Interviewer: How does a small protein grip a surface where greasy methionines and isoleucine lie among charged side chains and exposed loop backbone? That is the problem posed by this class I cytochrome c from the Bacteroidota/Chlorobiota group.

The target sequence is: MKNTVLIITSGLILSLTLGVSQQNGEWKAPASADKITNPFIGNTTATVEGKKLYKQMCTVCHGNTGKGDGMGGMSLNPRPSNFTTEKFQSQTDGAIYWKLTEGRAPMASYRNILEEEQRWQLVNYMRTLKK

The starting 72-residue minibinder is: QSEEERRERERRIAQRRFRLIQRAVRELKRRGLHEEAGQFGMGALLLLKQNYPLPEEDSRRMIYELAKLMLQ

Here is the predicted structure of the unmutated complex.
């Protein structure tokens, strides 16, 4: 329900500008997400647990190495993010955490699927996927 | 008439196929194949959703139920 309202609201704002596009596939967290502090910075146990979660939940779409080339993601639009790029890795931990929490179709929201700690564990592991 | 009946029939087919996906995931997990269970379950659900467009509520419920099963 709330996610549907947010999507509609965002669409209305863009349509009022007569903007050529809704969200041109660019997924940006709100600036407030940059203030969310990762409580597990440097925690190698969290990274190990994040790897386990990633292999179970994310690989089918994002690939074993995070390139967004998983078989389950080949028909998705937008395509799954490539976690190995500077573009992705330049985001704050808070922004990545926010995206895992909120989702954006076709990427599911993990708010009610993973605990906060588990979402941070994924962030930690995803940092290891940079080129 | 036939459009709503077709959508309801497709919803019922999708539900039955989702139950088959869950059964396969349970079996893979019972064998200790946790990564394979997750990869199969998510991939199969995505293909199901491509072939049978579902109301958003049904889609969210299926994702939630499958994730709970995979994380047990």
């Amino acid at each position: 329900m709330k996610n549907t309202v947010l999507i509609i609201t965002s669409g209305l704002i863009l349509s009022l500008t007569l903007g050529v596009s809704q969200q041109n596939g660019e997924w940006k967290a709100p600036a407030s997400a940059d203030k969310i502090t990762n409580p597990f910075i440097g925690n190698t146990t969290a990274t190990v647990e994040g790897k386990k979660l990633y292999k179970q939940m994310c690989t089918v779409c994002h690939g074993n190495t995070g390139k967004g080339d998983g078989m389950g993601g080949m028909s998705l639009n937008p395509r799954p993010s490539n976690f190995t790029t500077e573009k992705f890795q330049s985001q704050t931990d808070g922004a990545i955490y926010w995206k895992l929490t909120e989702g954006r179709a076709p990427m599911a929201s993990y708010r009610n699927i993973l605990e906060e700690e588990q979402r941070w564990q994924l962030v930690n592991y995803m940092r290891t996927l940079k080129k | 008439q036939s459009e709503e009946e077709r959508r309801e029939r497709e919803r019922r087919i999708a539900q039955r196929r989702f139950r088959l996906i869950q059964r396969a995931v349970r079996e893979l997990k019972r064998r200790g194949l946790h990564e394979e269970a997750g990869q199969f379950g998510m991939g199969a659900l995505l293909l199901l959703k491509q072939n049978y467009p579902l109301p958003e509520e049904d889609s969210r419920r299926m994702i939630y139920e499958l994730a709970k099963l995979m994380l047990q």

Designer: It has to cover nonpolar atoms without stranding polar ones. Every structure and every gain or loss in binding here comes from computation, with no measurement to confirm it. Each mutant is built on and compared with the reference, the best design so far. Mutations are always in the binder.

Interviewer: What does L46->N do in helix 2?

Designer: It is expected to hurt. Asparagine offers less nonpolar surface than leucine, but neither version can be placed reliably on the target, so the cause is unclear.

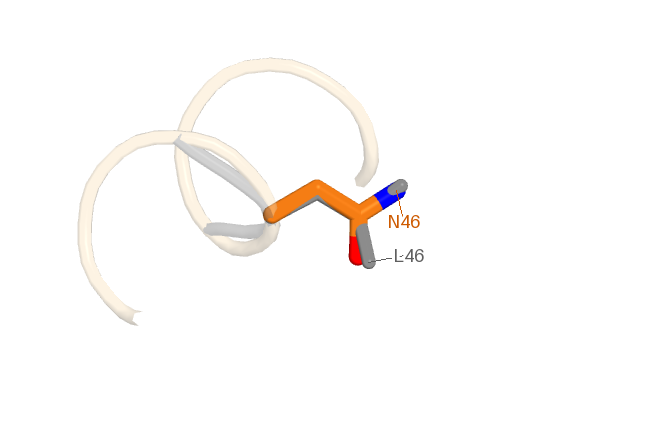
L46->N, with the old binder overlaid on the new pose, the old side chain gray and the new orange; target residues, blue in other close-ups, are too distant to draw. In every panel, a dashed line is a polar contact in that particular model; the discussion ignores those that don't recur across predictions.

Interviewer: And Q39->F, in the same helix?

Designer: That is predicted to be damaging. An aromatic ring replaces a polar amide, though with both poses uncertain I cannot blame any contact.

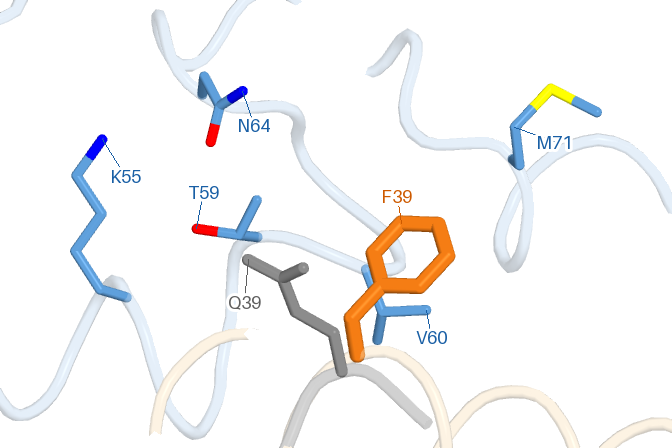
Q39->F with target K55, T59, V60, N64 and M71.

Interviewer: What about Y64->K in helix 3?

Designer: It is expected to help greatly, and this mutant becomes the reference. The binder now adopts a well-defined pose, with K64 just grazing target N112 and I113. So light a contact suggests that removing the bulky ring may matter more than anything lysine adds.

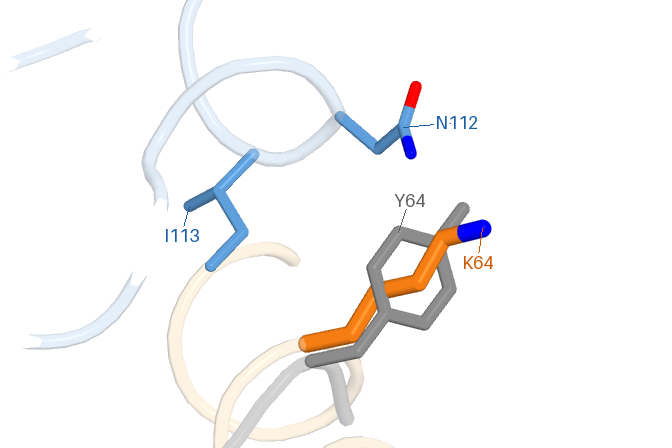
Y64->K beside target N112 and I113.

Interviewer: With K64 in place, how does Q39->W fare?

Designer: It is predicted to be very damaging. Binder Q39 hydrogen-bonds to the backbone of target K55, whereas the mutant has no dependable pose. A large ring probably fits poorly where a slim polar group meets the backbone.

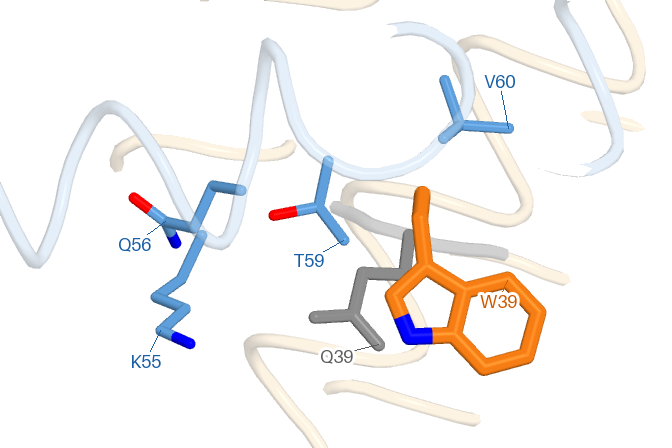
Q39->W with target K55, Q56, T59 and V60.

Interviewer: What happens with E35->Q in helix 2?

Designer: I expect it to hurt badly. Binder E35 rests against target K55, and with glutamine the docking becomes uncertain. Losing a negative charge beside lysine is a tempting explanation, but the model shows only packing there, so the cause stays open.

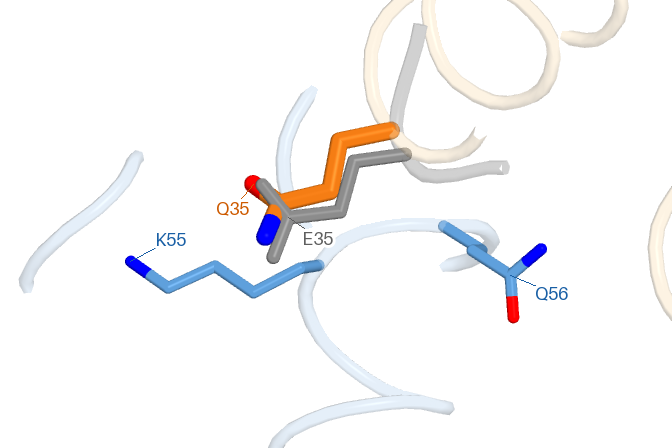
E35->Q near target K55 and Q56.

Interviewer: And M70->I, near the end of helix 3?

Designer: This is predicted to be advantageous and is carried forward. Methionine lies against target M57; isoleucine keeps that contact, adds packing against target Q56 and hydrogen-bonds to it through its own backbone. The shorter, branched side chain may let the helix end settle closer.

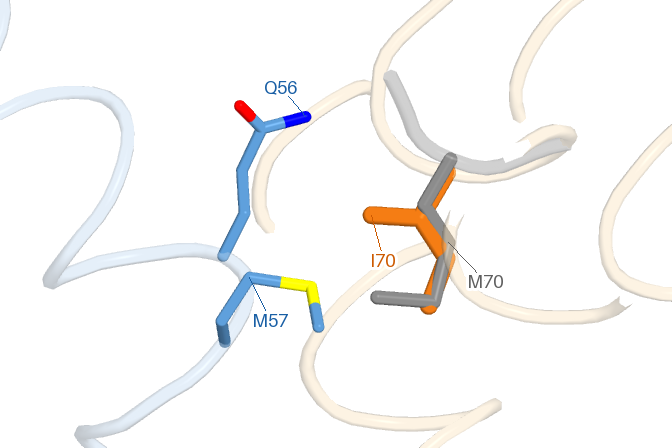
M70->I with target Q56 and M57.

Interviewer: What comes of G43->A + P53->G + E56->Y?

Designer: Together they are expected to hurt. In helix 2, alanine presses on target V60, which glycine only brushes. Binder positions 53, in a loop, and 56, in helix 3, make no lasting target contact before or after. Crowding or a floppier loop could be responsible, but the effects cannot be separated.

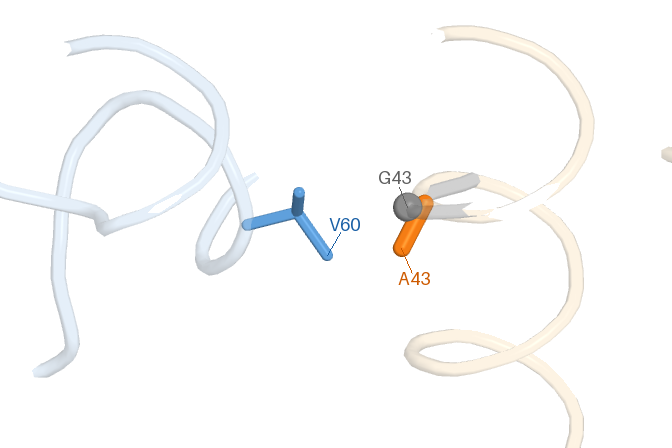
G43->A beside target V60.

Interviewer: How about Q39->L + L46->Q + A67->W?

Designer: The set is predicted to be severely damaging. In the reference, Q39 bonds to the target's K55 backbone, L46 meets target G72, and A67 in helix 3 skims target M57 and I113. The mutant has no reliable placement. Lost hydrogen bonding, lost packing and added bulk are all plausible causes.

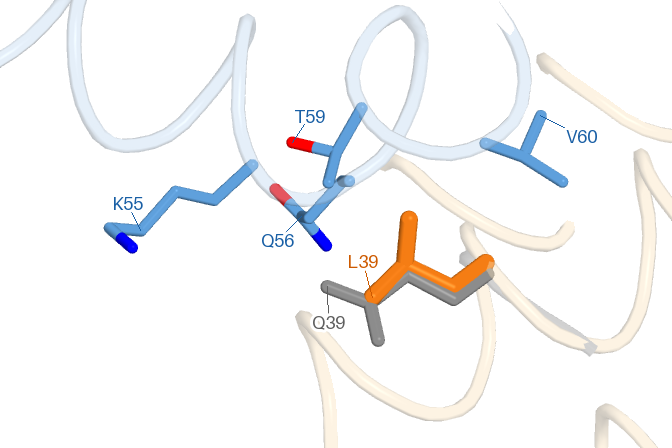
Q39->L, with the mutant overlaid on the earlier pose, near target K55, Q56, T59 and V60.

Interviewer: What does I63->M do in helix 3?

Designer: It is expected to help, giving a new reference. Isoleucine contacts target I113, while methionine reaches both I113 and Y110. Its longer, flexible chain seems better able to follow this nonpolar surface.

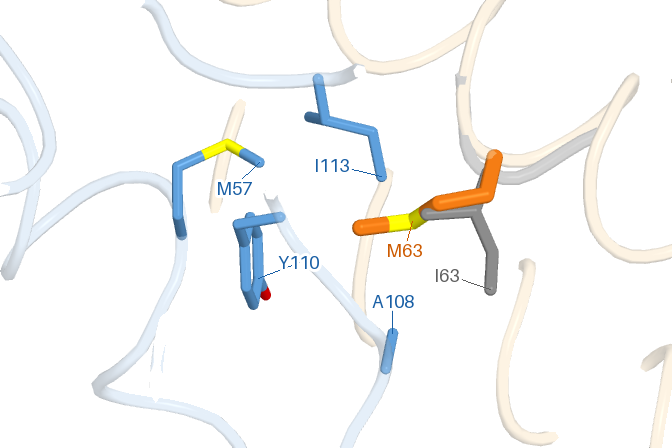
I63->M among target M57, A108, Y110 and I113.

Interviewer: And A67->L, one turn along?

Designer: That is predicted to be highly damaging. Where alanine makes only glancing contact, leucine packs against target M57, Y110 and I113. However, binder M63 loses target Y110 and I113, binder M42 shifts from target M57 to V60, and binder L71 picks up target I113 and L114. I infer that leucine wedges its neighbours out of place, so a better-packed residue can make a poorer interface.

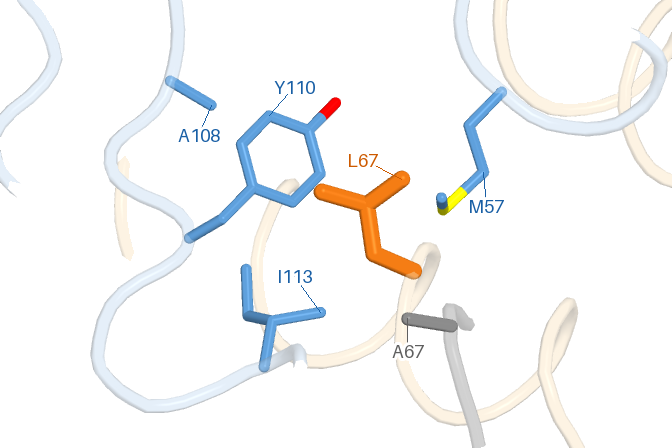
A67->L among target M57, A108, Y110 and I113.

Interviewer: What about G38->Q in helix 2?

Designer: It is expected to hurt a great deal. Glycine sits just within reach of target Q56, and glutamine leaves the pose unresolved. There may be no room for a long side chain.

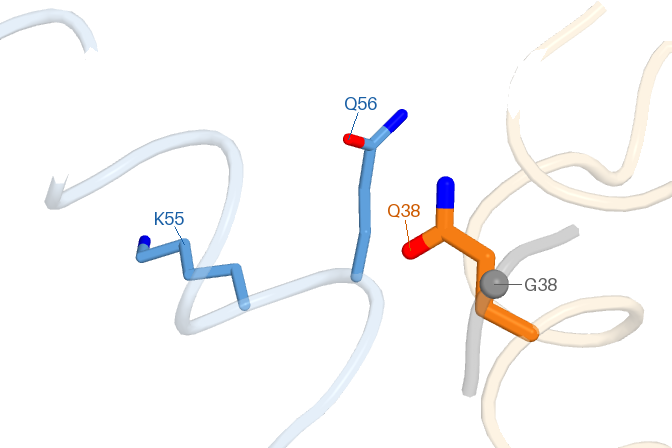
G38->Q near target K55 and Q56.

Interviewer: How does M63->Q compare?

Designer: The prediction is that it is damaging. Methionine's packing against target Y110 and I113 gives way to faint contact with A108 and I113. Glutamine has similar length, so nonpolar character appears to matter as well as reach.

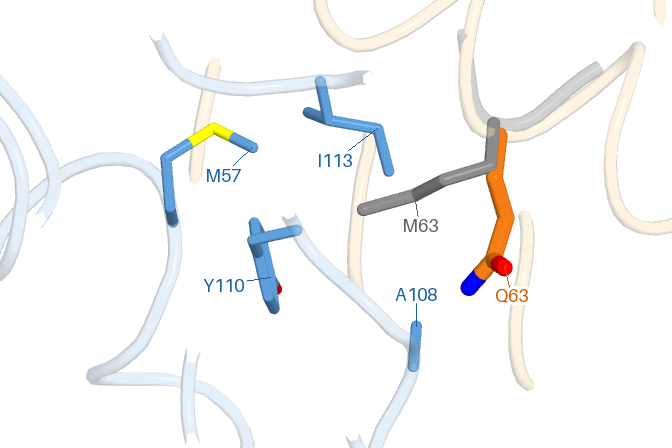
M63->Q with target M57, A108, Y110 and I113.

Interviewer: And Q39->D?

Designer: It is predicted to be tolerated, with no real gain, so the reference keeps Q39. Aspartate trades the bond to the target's K55 backbone for one to T59. Binder M63 also gains contact with target A108, and binder L71 with target Q56. A modest polar side chain can apparently find either partner.

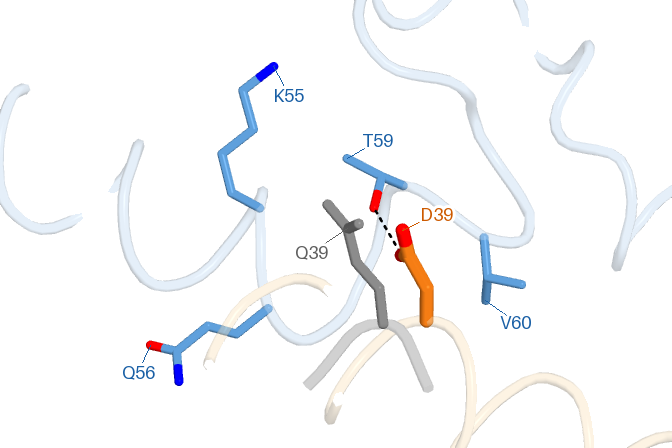
Q39->D with target K55, Q56, T59 and V60.

Interviewer: What follows from M42->D in helix 2?

Designer: I expect it to hurt severely. Binder M42 leans on target M57, and with aspartate no convincing pose emerges. Putting a charge against methionine probably costs both packing and hydration.

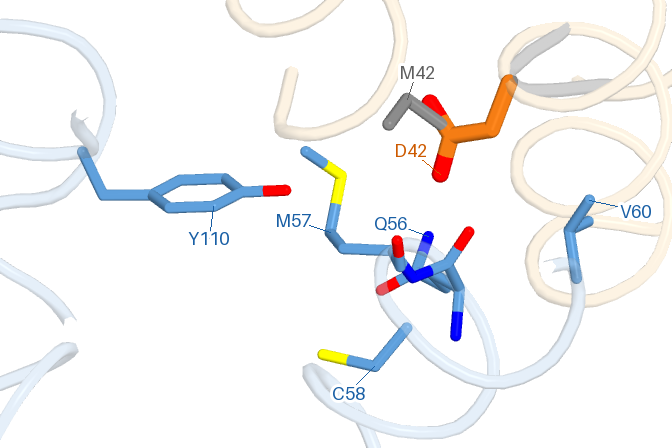
M42->D, with the mutant overlaid on the earlier pose, near target Q56, M57, C58, V60 and Y110.

Interviewer: What about L71->Y, at the tip of helix 3?

Designer: It is predicted to be strongly damaging. Leucine also nestles against target M57, while the tyrosine mutant cannot be placed with confidence. The ring may be too large, or its hydroxyl poorly accommodated.

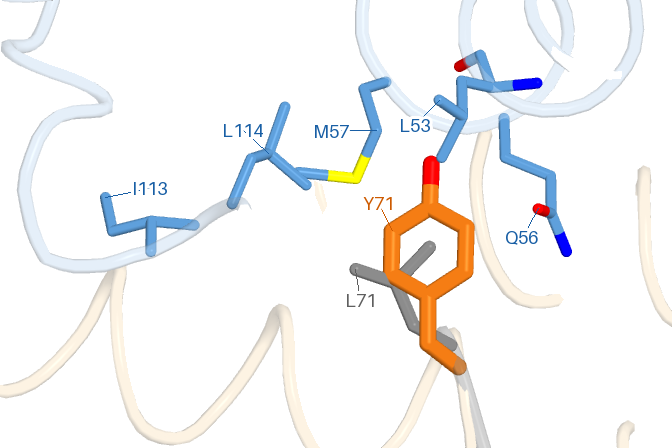
L71->Y with target L53, Q56, M57, I113 and L114.

Interviewer: And next door, I70->R?

Designer: That is expected to hurt greatly. Isoleucine supplies packing against target Q56 and M57 along with its backbone bond to Q56; arginine leaves the binding mode uncertain. A long, charged chain likely disrupts that close fit.

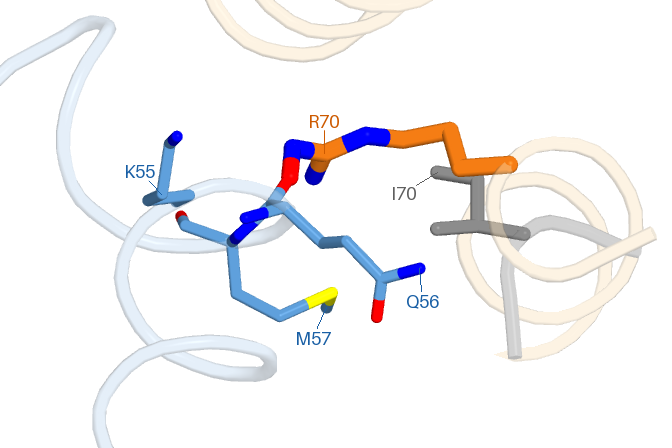
I70->R near target K55, Q56 and M57.

Interviewer: How does E35->Y fare?

Designer: It is predicted to be tolerated, and the reference is unchanged. Tyrosine spreads across target K52, K55 and Q56, where glutamate meets only K55. Negative charge therefore seems dispensable here. Broader packing might compensate for its loss, but the contacts do not settle why glutamine fares so differently.

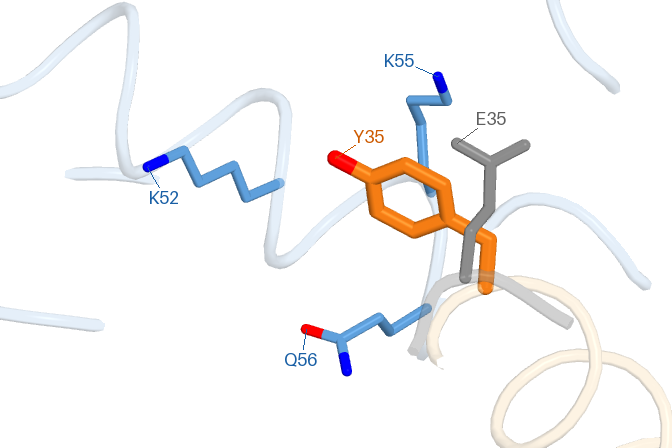
E35->Y with target K52, K55 and Q56.

Interviewer: What happens with H34->D + L46->Y + A67->V?

Designer: The combination is predicted to be advantageous and becomes the reference. In helix 2, D34 only brushes target Q56, to which H34 makes a backbone hydrogen bond. Y46 exchanges leucine's contact with target G72 for packing against L76 and hydrogen bonds to the backbones of P106 and A108. V67 sits against target M57 and I113, which alanine hardly reaches.

Elsewhere, binder Q39 gains a backbone-to-backbone bond with target Q56, and binder R60 bonds to target S109 and the R111 backbone. Binder M63 loses target Y110, and binder I70 loses target M57. Tyrosine may anchor the loops while valine fills space without leucine's crowding, but no single mutation can take the credit.

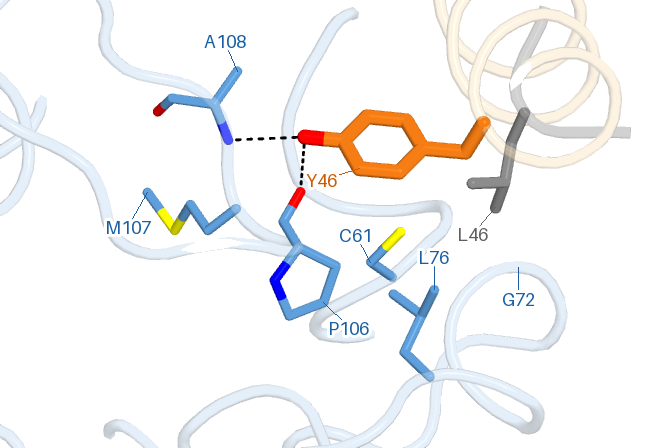
L46->Y among target C61, G72, L76, P106, M107 and A108.

Interviewer: Which design comes out best overall?

Designer: The one carrying H34->D + L46->Y + I63->M + Y64->K + A67->V + M70->I. It is predicted to bind far better than the start, with a confidently modelled interface.

Its sequence is: QSEEERRERERRIAQRRFRLIQRAVRELKRRGLDEEAGQFGMGALYLLKQNYPLPEEDSRRMMKELVKLILQ

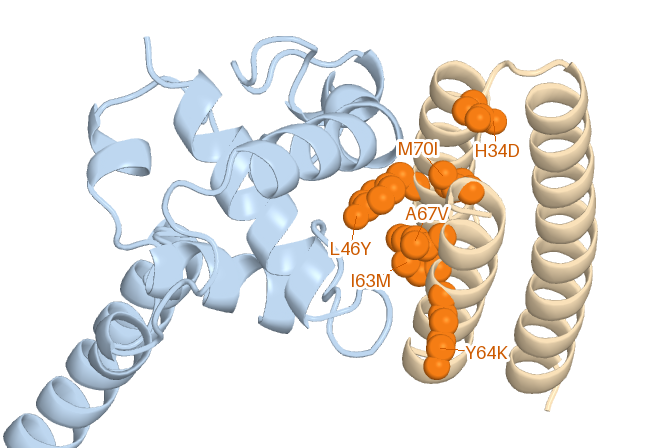
The final complex, with the target pale blue, the binder pale orange and side chains that differ from the start as orange spheres.

Interviewer: So what does this target want from a binder?

Designer: The predictions favor closely fitted nonpolar side chains around target M57 and I113: methionine at binder positions 42 and 63, isoleucine at 70 against target Q56, leucine at 71, and something small at 67, with valine supported only in combination.

Around that core they favor hydrogen bonding, with glutamine or aspartate at binder position 39. In the best design, binder Y46 and R60 bond to the target loop spanning P106 to R111, and binder Q50 to target S75, though their separate contributions are unknown. Binder position 35 accepts glutamate or tyrosine, 38 does better as glycine, and 64 prefers lysine to tyrosine.

They disfavor aromatic rings at 39, leucine at 67, tyrosine at 71, aspartate at 42, arginine at 70, glutamine at 35, 38 or 63 and, less certainly, asparagine at 46.